The target is a transglycosylase SLT domain-containing protein from Pseudomonas.

Target sequence: MRKTLRIIVFSTAAACTAPNVFAFDLRGTVWEEFGKPKALDPLLLYAVALQESRIAAGGSKVRPHPYAINCKGTGAFYPETRVKAEEILRRELKRTNLCDVGLMQVNIRWNGYRVDRVEDLFELRTNVKVGAQILREAIDARPGDMELAIGGYNTQNPDLEETSRDYARKVLSIWRRLQILSAQVK

Starting binder sequence: MSSDTERINFEVFSPDGEKIILTGFMSSDFASELLSDARRARRRRRRRFLDLDDDDDDDDRRRRRR

Predicted structure:
């Protein structure tokens, strides 16, 4: 009952077959807030977040994870709180700075300079803002090749072009399906 | 086709950090792929760092996630 799908509100057609939630529409979300000013489709930005940190959250629910951590040598962690996430990251940073953090899996070695404190990357708005900037820059680096543009979020190493394209295809698969969902409501 | 559709709930975020639930209906195959969980992804994410793994790090690799 804290949700817009307070079904009771939109159930003028309660017997209606349409779901009582709005279209898959990212207006009024953090994805629009940080995507649109950078000329990024909010659906693309969300698709990257899903590719990077999604978890299944029960009840056929998916979400990107604000506290996801993935560090070289130890793998991934999905702590339930920011306090626990900071404890894990502090411990891991004694050993390596090759750590991806939060919703967009922002890497600390390559992108930590973009924030005042690396633990700020557990903050939802900060992580998406930084991720959107990285994605915009990656796309601008490879005009004319959408796979390498999007794949540049994962790697811009010229020796890893197929890795970059493989990543991009996963993001594009999600993006295409989100576009279909967005169109079904109209 | 309708017997093969699955309902997936997506958590998105308002600018204030409130969780918003958006529902999508999709094929069972896409739903299964989307719901494939972090267990397999965790192992594949470890592979993401293998190309950096020879105790060395450096100058060209600064561009990986620019």

All structures and binding outcomes described here are computational predictions rather than measurements.

## Design 1

Two binder substitutions are made: leucine 35 to methionine in the first helix, and arginine 39 to serine in the second. Leu35 rests against target Ser60 and Val62, while Arg39 has no lasting contact. The predicted result is a gain in binding over the starting design.

The binder shifts, Met35 lies against target Ala56, Ser60 and Lys61, and binder Asn9 and Ser36 gain hydrogen bonds to target Gly59 and Arg54. Flexible methionine may fit this surface better, but its effect cannot be separated from that of Ser39. Both substitutions are carried forward.

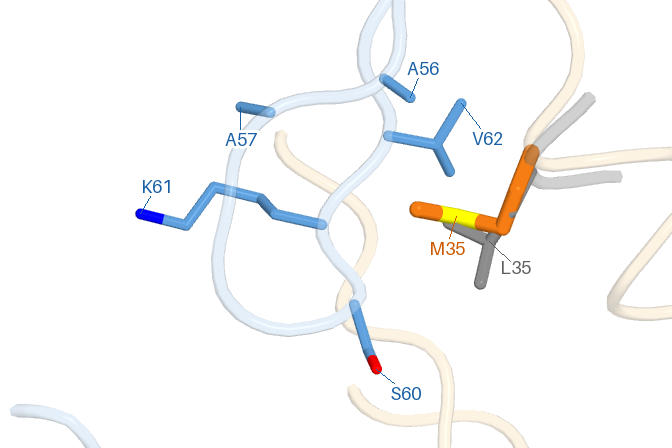
Leucine 35 (gray) to methionine (orange), with target Ala56, Ala57, Ser60, Lys61 and Val62 in blue. Only one of the repeated predictions is pictured each time, with dashes for its possible hydrogen bonds; the text goes by what most predictions agree on, which may be fewer bonds.

## Design 2

This design changes phenylalanine 13 to leucine and phenylalanine 49 to histidine. Phe13, in the first strand, pairs its backbone with target Val30 and contacts target Leu124; Phe49, in the second helix, grazes target Asn157. The pair yields a binder predicted to grip far less firmly than the best design so far.

No reliable bound arrangement emerges. Loss of the more engaged Phe13 ring is a plausible cause, though either change could contribute. Both are discarded.

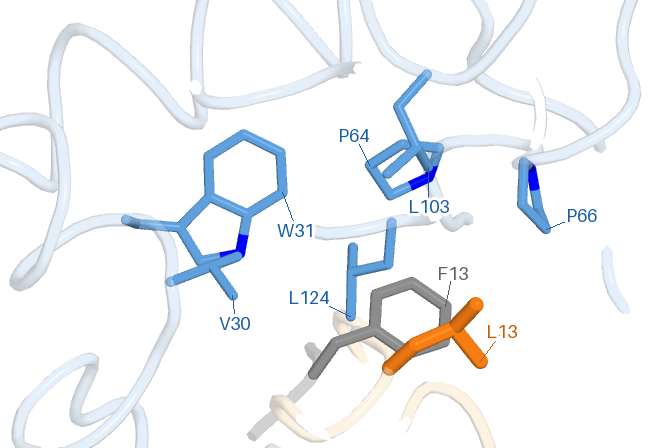
Phenylalanine 13 to leucine, with target Val30, Trp31, Leu103 and Leu124.

## Design 3

Arginine 43 to serine alters a second-helix residue with no persistent target partner. With serine in place, the target is predicted to be engaged about as well as by the best design so far.

Ser43 also lacks a partner, which probably explains the tolerance, although a shift brings binder Met26 against target Arg177. Arg43 is retained.

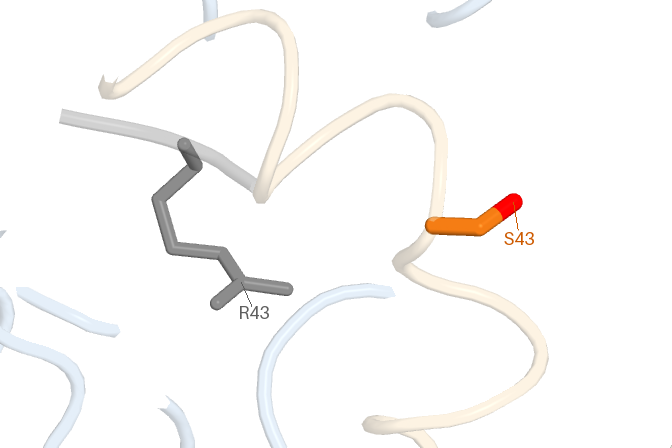
Arginine 43 to serine, with the earlier binder overlaid on the new pose and no target residue nearby.

## Design 4

The substitutions are arginine 42 to lysine, in the second helix, and arginine 62 to valine, in the C-terminal tail. Neither arginine contacts the target consistently. Together they are predicted to leave binding essentially unchanged.

Lys42 forms a salt bridge with target Glu52, and binder Arg65 reaches target Asp100 and Asn111. These added contacts bring no evident benefit, and neither substitution is kept.

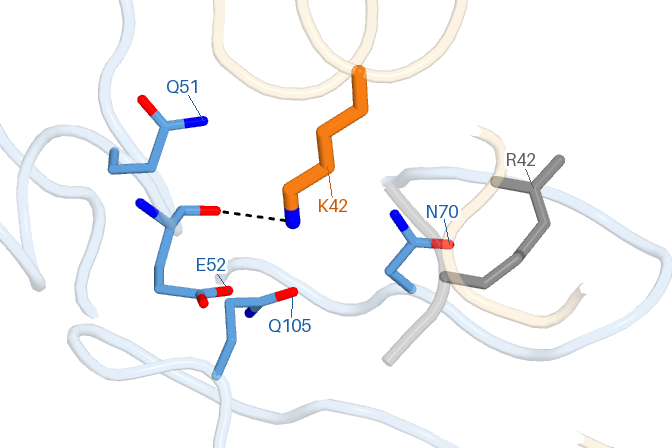
Arginine 42 to lysine, overlaid on the new pose, with target Gln51, Glu52, Asn70 and Gln105.

## Design 5

Phenylalanine 13 to alanine removes the ring that meets target Leu124, at a position whose backbone bonds to target Val30. The computed binding call is a large loss.

The binder can no longer be placed with confidence. Alanine could make the same backbone bond, so this single change suggests that the large hydrophobic side chain anchors the strand. Phe13 stays.

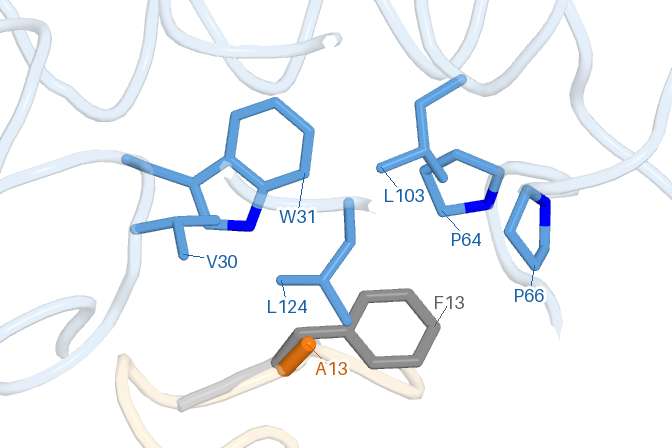
Phenylalanine 13 to alanine, with target Val30, Trp31, Pro64, Pro66, Leu103 and Leu124.

## Design 6

Aspartate 59 to glutamine neutralizes a tail residue that has no regular contact. The resulting binder is expected to hold the target about as firmly as the best design so far.

Gln59 remains unengaged, suggesting that its charge matters little, while binder Arg64 moves near the like-charged target Arg114. The substitution is dropped.

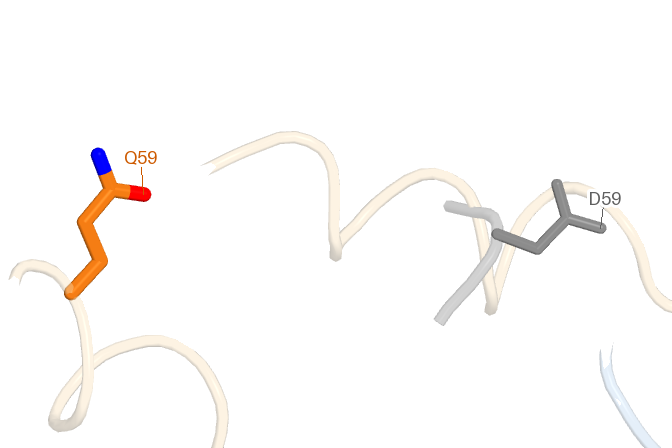
Aspartate 59 to glutamine, overlaid on the new pose, with no target residue in range.

## Design 7

Proline 15 to arginine changes the loop after the first strand, where proline sits against target Gly28 and Thr29. With arginine in place, modelled engagement is better than for the best design so far.

Arg15 makes backbone hydrogen bonds to target Gly28 and Arg125, contacts target Glu33 and forms a salt bridge with target Glu32. Binder Met26 also meets target Arg177. Replacing proline frees the backbone and supplies an amide hydrogen, which may extend pairing with the target; the positive charge may also suit the acidic neighbors. Arg15 is carried forward.

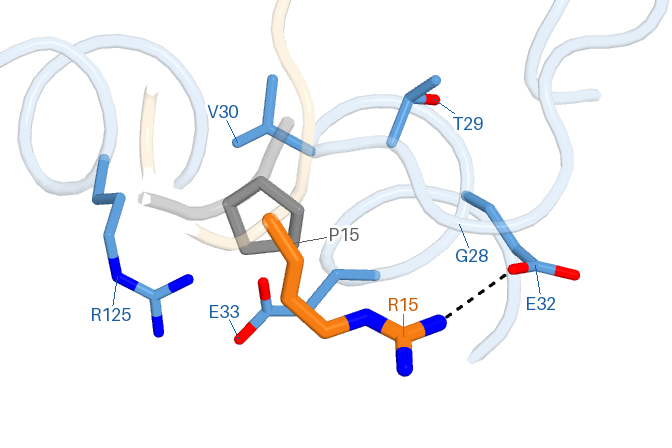
Proline 15 to arginine, with target Gly28, Thr29, Glu32, Glu33 and Arg125.

## Design 8

Methionine 26 to valine shortens a second-strand side chain that touches target Arg177. The substitution is predicted to strengthen binding.

Val26 instead meets target Leu181. As the binder shifts, its Glu33 forms a salt bridge with target Arg177 and its Arg42 with target Glu52 and Asp100, while some packing elsewhere is lost. Valine favors strand conformations and suits a nonpolar neighbor, either of which could explain the gain. Val26 is carried forward.

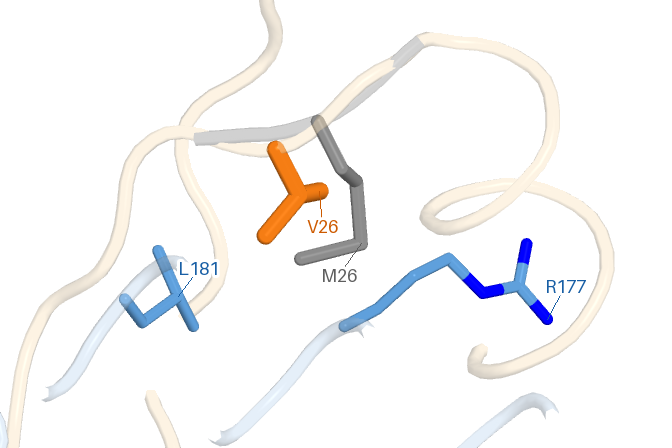
Methionine 26 to valine, with target Arg177 and Leu181.

## Design 9

Glutamate 11 to arginine reverses a charge in the first strand. Glu11 forms salt bridges with target Lys61 and Arg63, and its backbone bonds to target Tyr46 and Val62. The prediction is a large loss of binding.

No dependable complex is obtained. Arginine probably turns attraction to the two basic residues into repulsion, in the middle of the paired strand. Glu11 is retained.

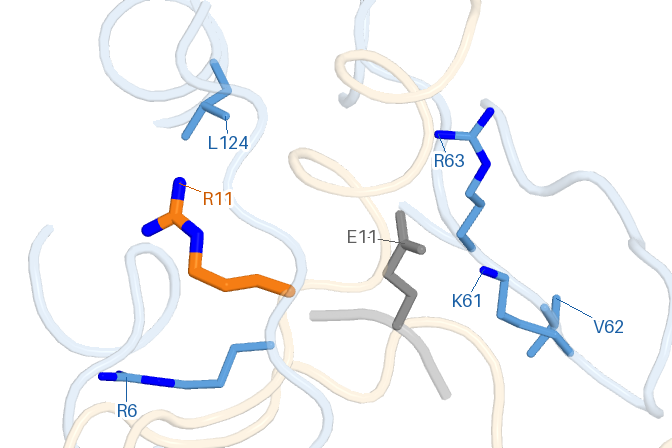
Glutamate 11 to arginine, laid onto the earlier pose, with target Lys61, Val62 and Arg63.

## Design 10

Arginine 63 to glycine removes a binder tail side chain that only brushes target Trp110 and Gln156. The computed grip is about as firm as that of the best design so far.

Gly63 has no stable contact, so those light touches appear dispensable. The change is not adopted.

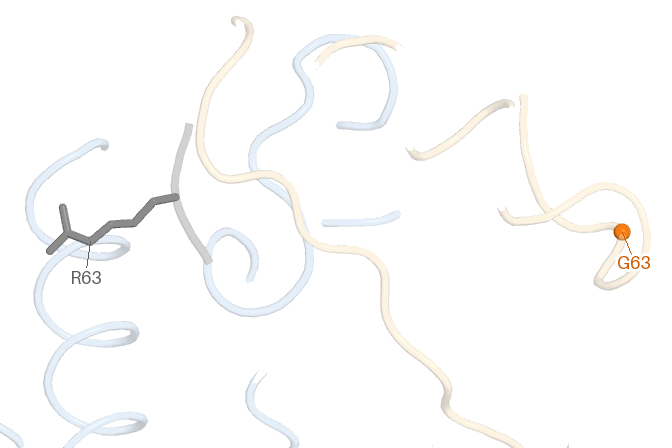
Arginine 63 to glycine, overlaid on the new pose, with no target residue nearby.

## Design 11

Asparagine 9 to aspartate adds a charge to the first strand. Asn9 pairs with the backbone of target Ser60 and Val62, contacts target Lys61, and bonds through its side chain to the backbone of target Gly59. With aspartate in place, predicted engagement is about the same.

Asp9 keeps the backbone pairing and exchanges the Gly59 bond for one to target Ser60, which may compensate. Asn9 stays.

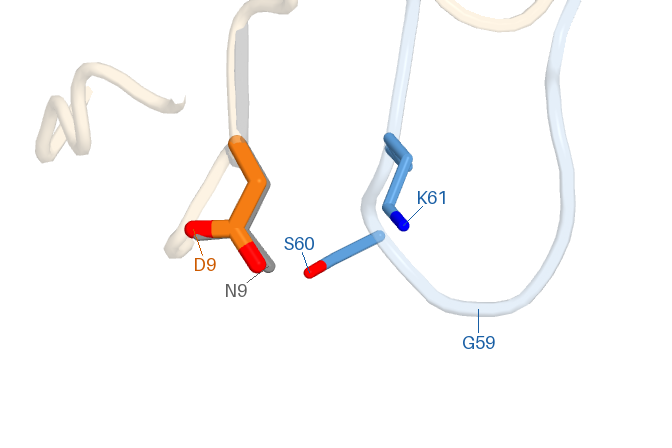
Asparagine 9 to aspartate, with target Gly59, Ser60 and Lys61.

## Design 12

Arginine 15 to lysine preserves the loop's positive charge. Arg15 touches target Thr29 and Glu33, pairs with target Glu32, and bonds through its backbone to target Gly28 and Arg125. Binding is predicted to remain roughly unchanged.

Lys15 keeps both backbone bonds but loses the salt bridge and packing. The earlier gain over proline therefore probably owes more to the backbone than to the salt bridge. Arg15 remains.

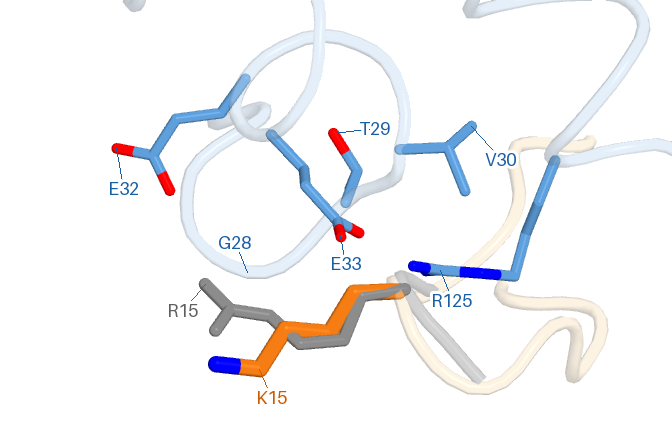
Arginine 15 to lysine, with target Gly28, Thr29, Glu32, Glu33 and Arg125.

## Design 13

Serine 27 to proline, in the second strand, accompanies arginine 62 to tryptophan, in the tail. Neither original residue has a settled target contact. The computed binding call is no appreciable change.

Pro27 stays unengaged, and Trp62 only skims target Asp100, Asn107 and Trp110, apparently burying too little surface to help. Neither is kept.

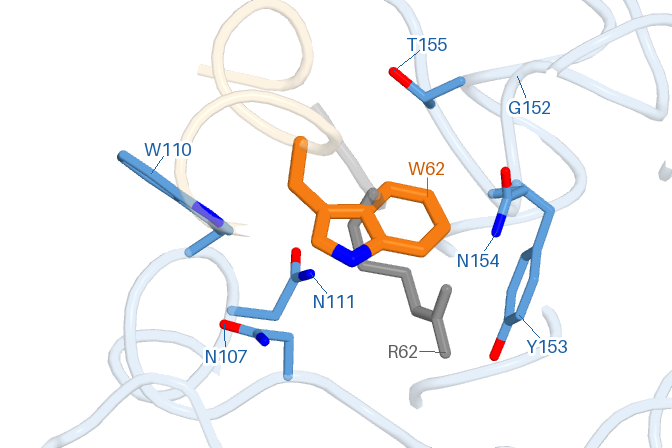
Arginine 62 to tryptophan, with target Asn107, Trp110, Asn111 and Asn154.

## Design 14

Isoleucine 8 to valine is combined with arginine 62 to tryptophan. Ile8, in the first strand, lightly touches target Ser60 and Val62; binder Arg62 has no fixed partner. This binder is predicted to grip about as firmly as the best design so far.

Val8 keeps the same light contacts, and Trp62 grazes target Asn154. Binder Asp37 loses contact with target Ile55 and Ala56, and binder Ser39 its bond to target Tyr78, suggesting that these interactions are secondary. Both substitutions are set aside.

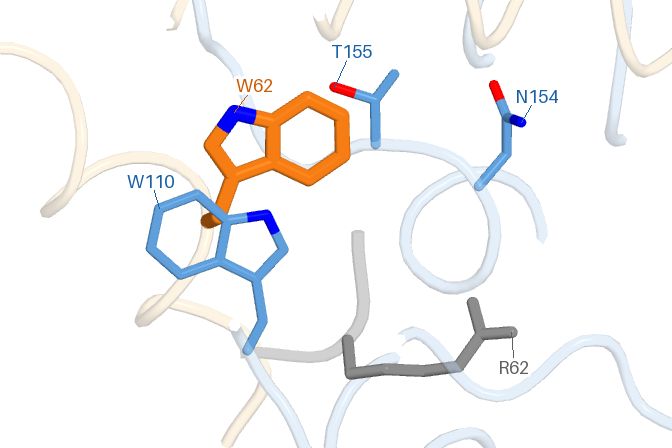
Arginine 62 to tryptophan, overlaid on the new pose, with target Trp110, Asn154 and Thr155.

## Design 15

Phenylalanine 49 to threonine replaces a second-helix ring that now has no sustained contact. With threonine in place, the target is expected to be engaged about equally well.

Thr49 finds no partner either, so the ring seems unnecessary. Binder Val26 loses its contact with target Leu181, hinting that this contact alone does not explain valine's benefit. Phe49 is retained.

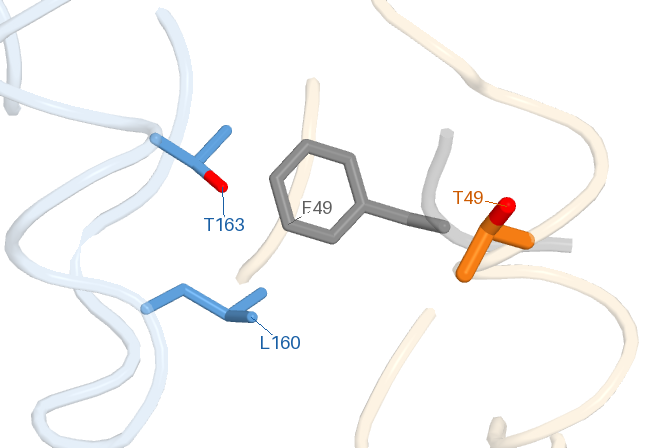
Phenylalanine 49 to threonine, with target Leu160 and Thr163.

## Design 16

Arginine 42 to lysine is made alone, with Arg42 now forming salt bridges to target Glu52 and Asp100. The substitution is predicted to leave binding much as it was.

Lys42 holds neither bridge, and binder Ser39 loses its bond to target Tyr78. These charge pairs may contribute little because water competes for them, consistent with Design 4, where gaining one made no difference. Arg42 stays.

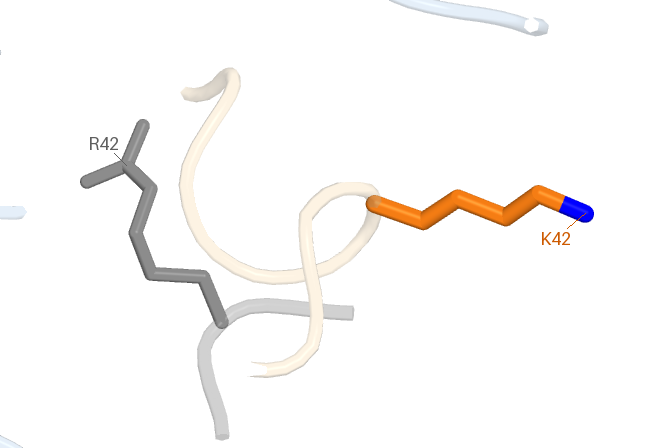
Arginine 42 to lysine, overlaid on the new pose, with no target residue close enough to show.

## Design 17

The substitutions are glutamate 18 to asparagine, in the second strand, and arginine 45 to leucine, in the second helix. Neither residue maintains a target contact. The predicted binding call is essentially no change.

Both replacements remain unengaged. Binder Ser39 and Arg42 lose bonds to target Tyr78 and Asp100, respectively, again without apparent cost. Neither substitution is adopted.

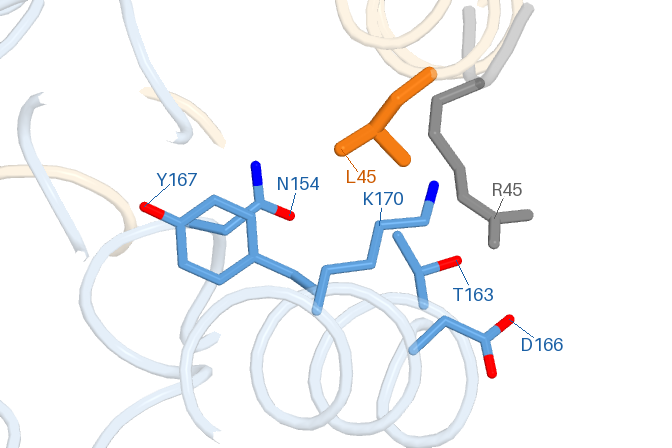
Arginine 45 to leucine, with target Asn154, Thr163, Asp166, Tyr167 and Lys170.

## Final design and target preferences

The best design overall is Design 8, which combines leucine 35 to methionine, arginine 39 to serine, proline 15 to arginine and methionine 26 to valine. It is predicted to bind far better than the starting binder, and its interface is modelled with confidence.

Final binder sequence: MSSDTERINFEVFSRDGEKIILTGFVSSDFASELMSDASRARRRRRRRFLDLDDDDDDDDRRRRRR

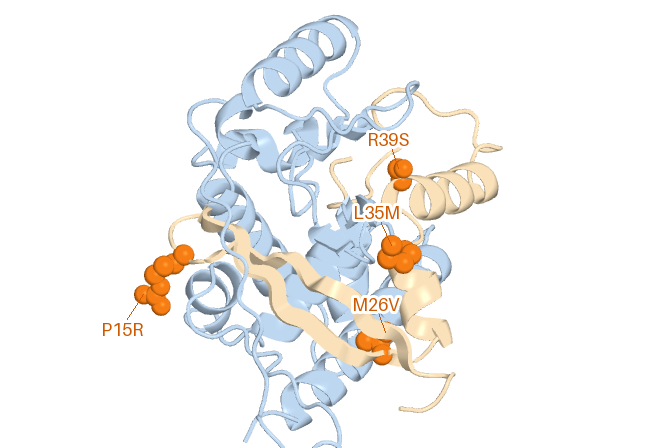
The final complex, with the target pale blue, the binder pale orange and the substituted side chains as orange spheres.

The predictions favor a binder whose first strand, at positions 9 to 13, hydrogen-bonds to the backbone of target Ser60, Val62 and Val30. Its clearest preferences are phenylalanine at 13, against target Leu103 and Leu124, and an acidic residue at 11, beside target Lys61 and Arg63. Position 9 accepts asparagine or aspartate. Binder Phe10, Val12 and Phe30 add hydrophobic contacts, although none was varied.

Around this strand, the predictions favor arginine or lysine at 15, with the backbone bonded to target Gly28, and valine over methionine at 26. Met35 and Ser39 are supported only as a pair. The choices to avoid are arginine at 11, a small side chain at 13 and proline at 15. Further substitutions in the second helix and charged tail bring no predicted gain, even when they add salt bridges.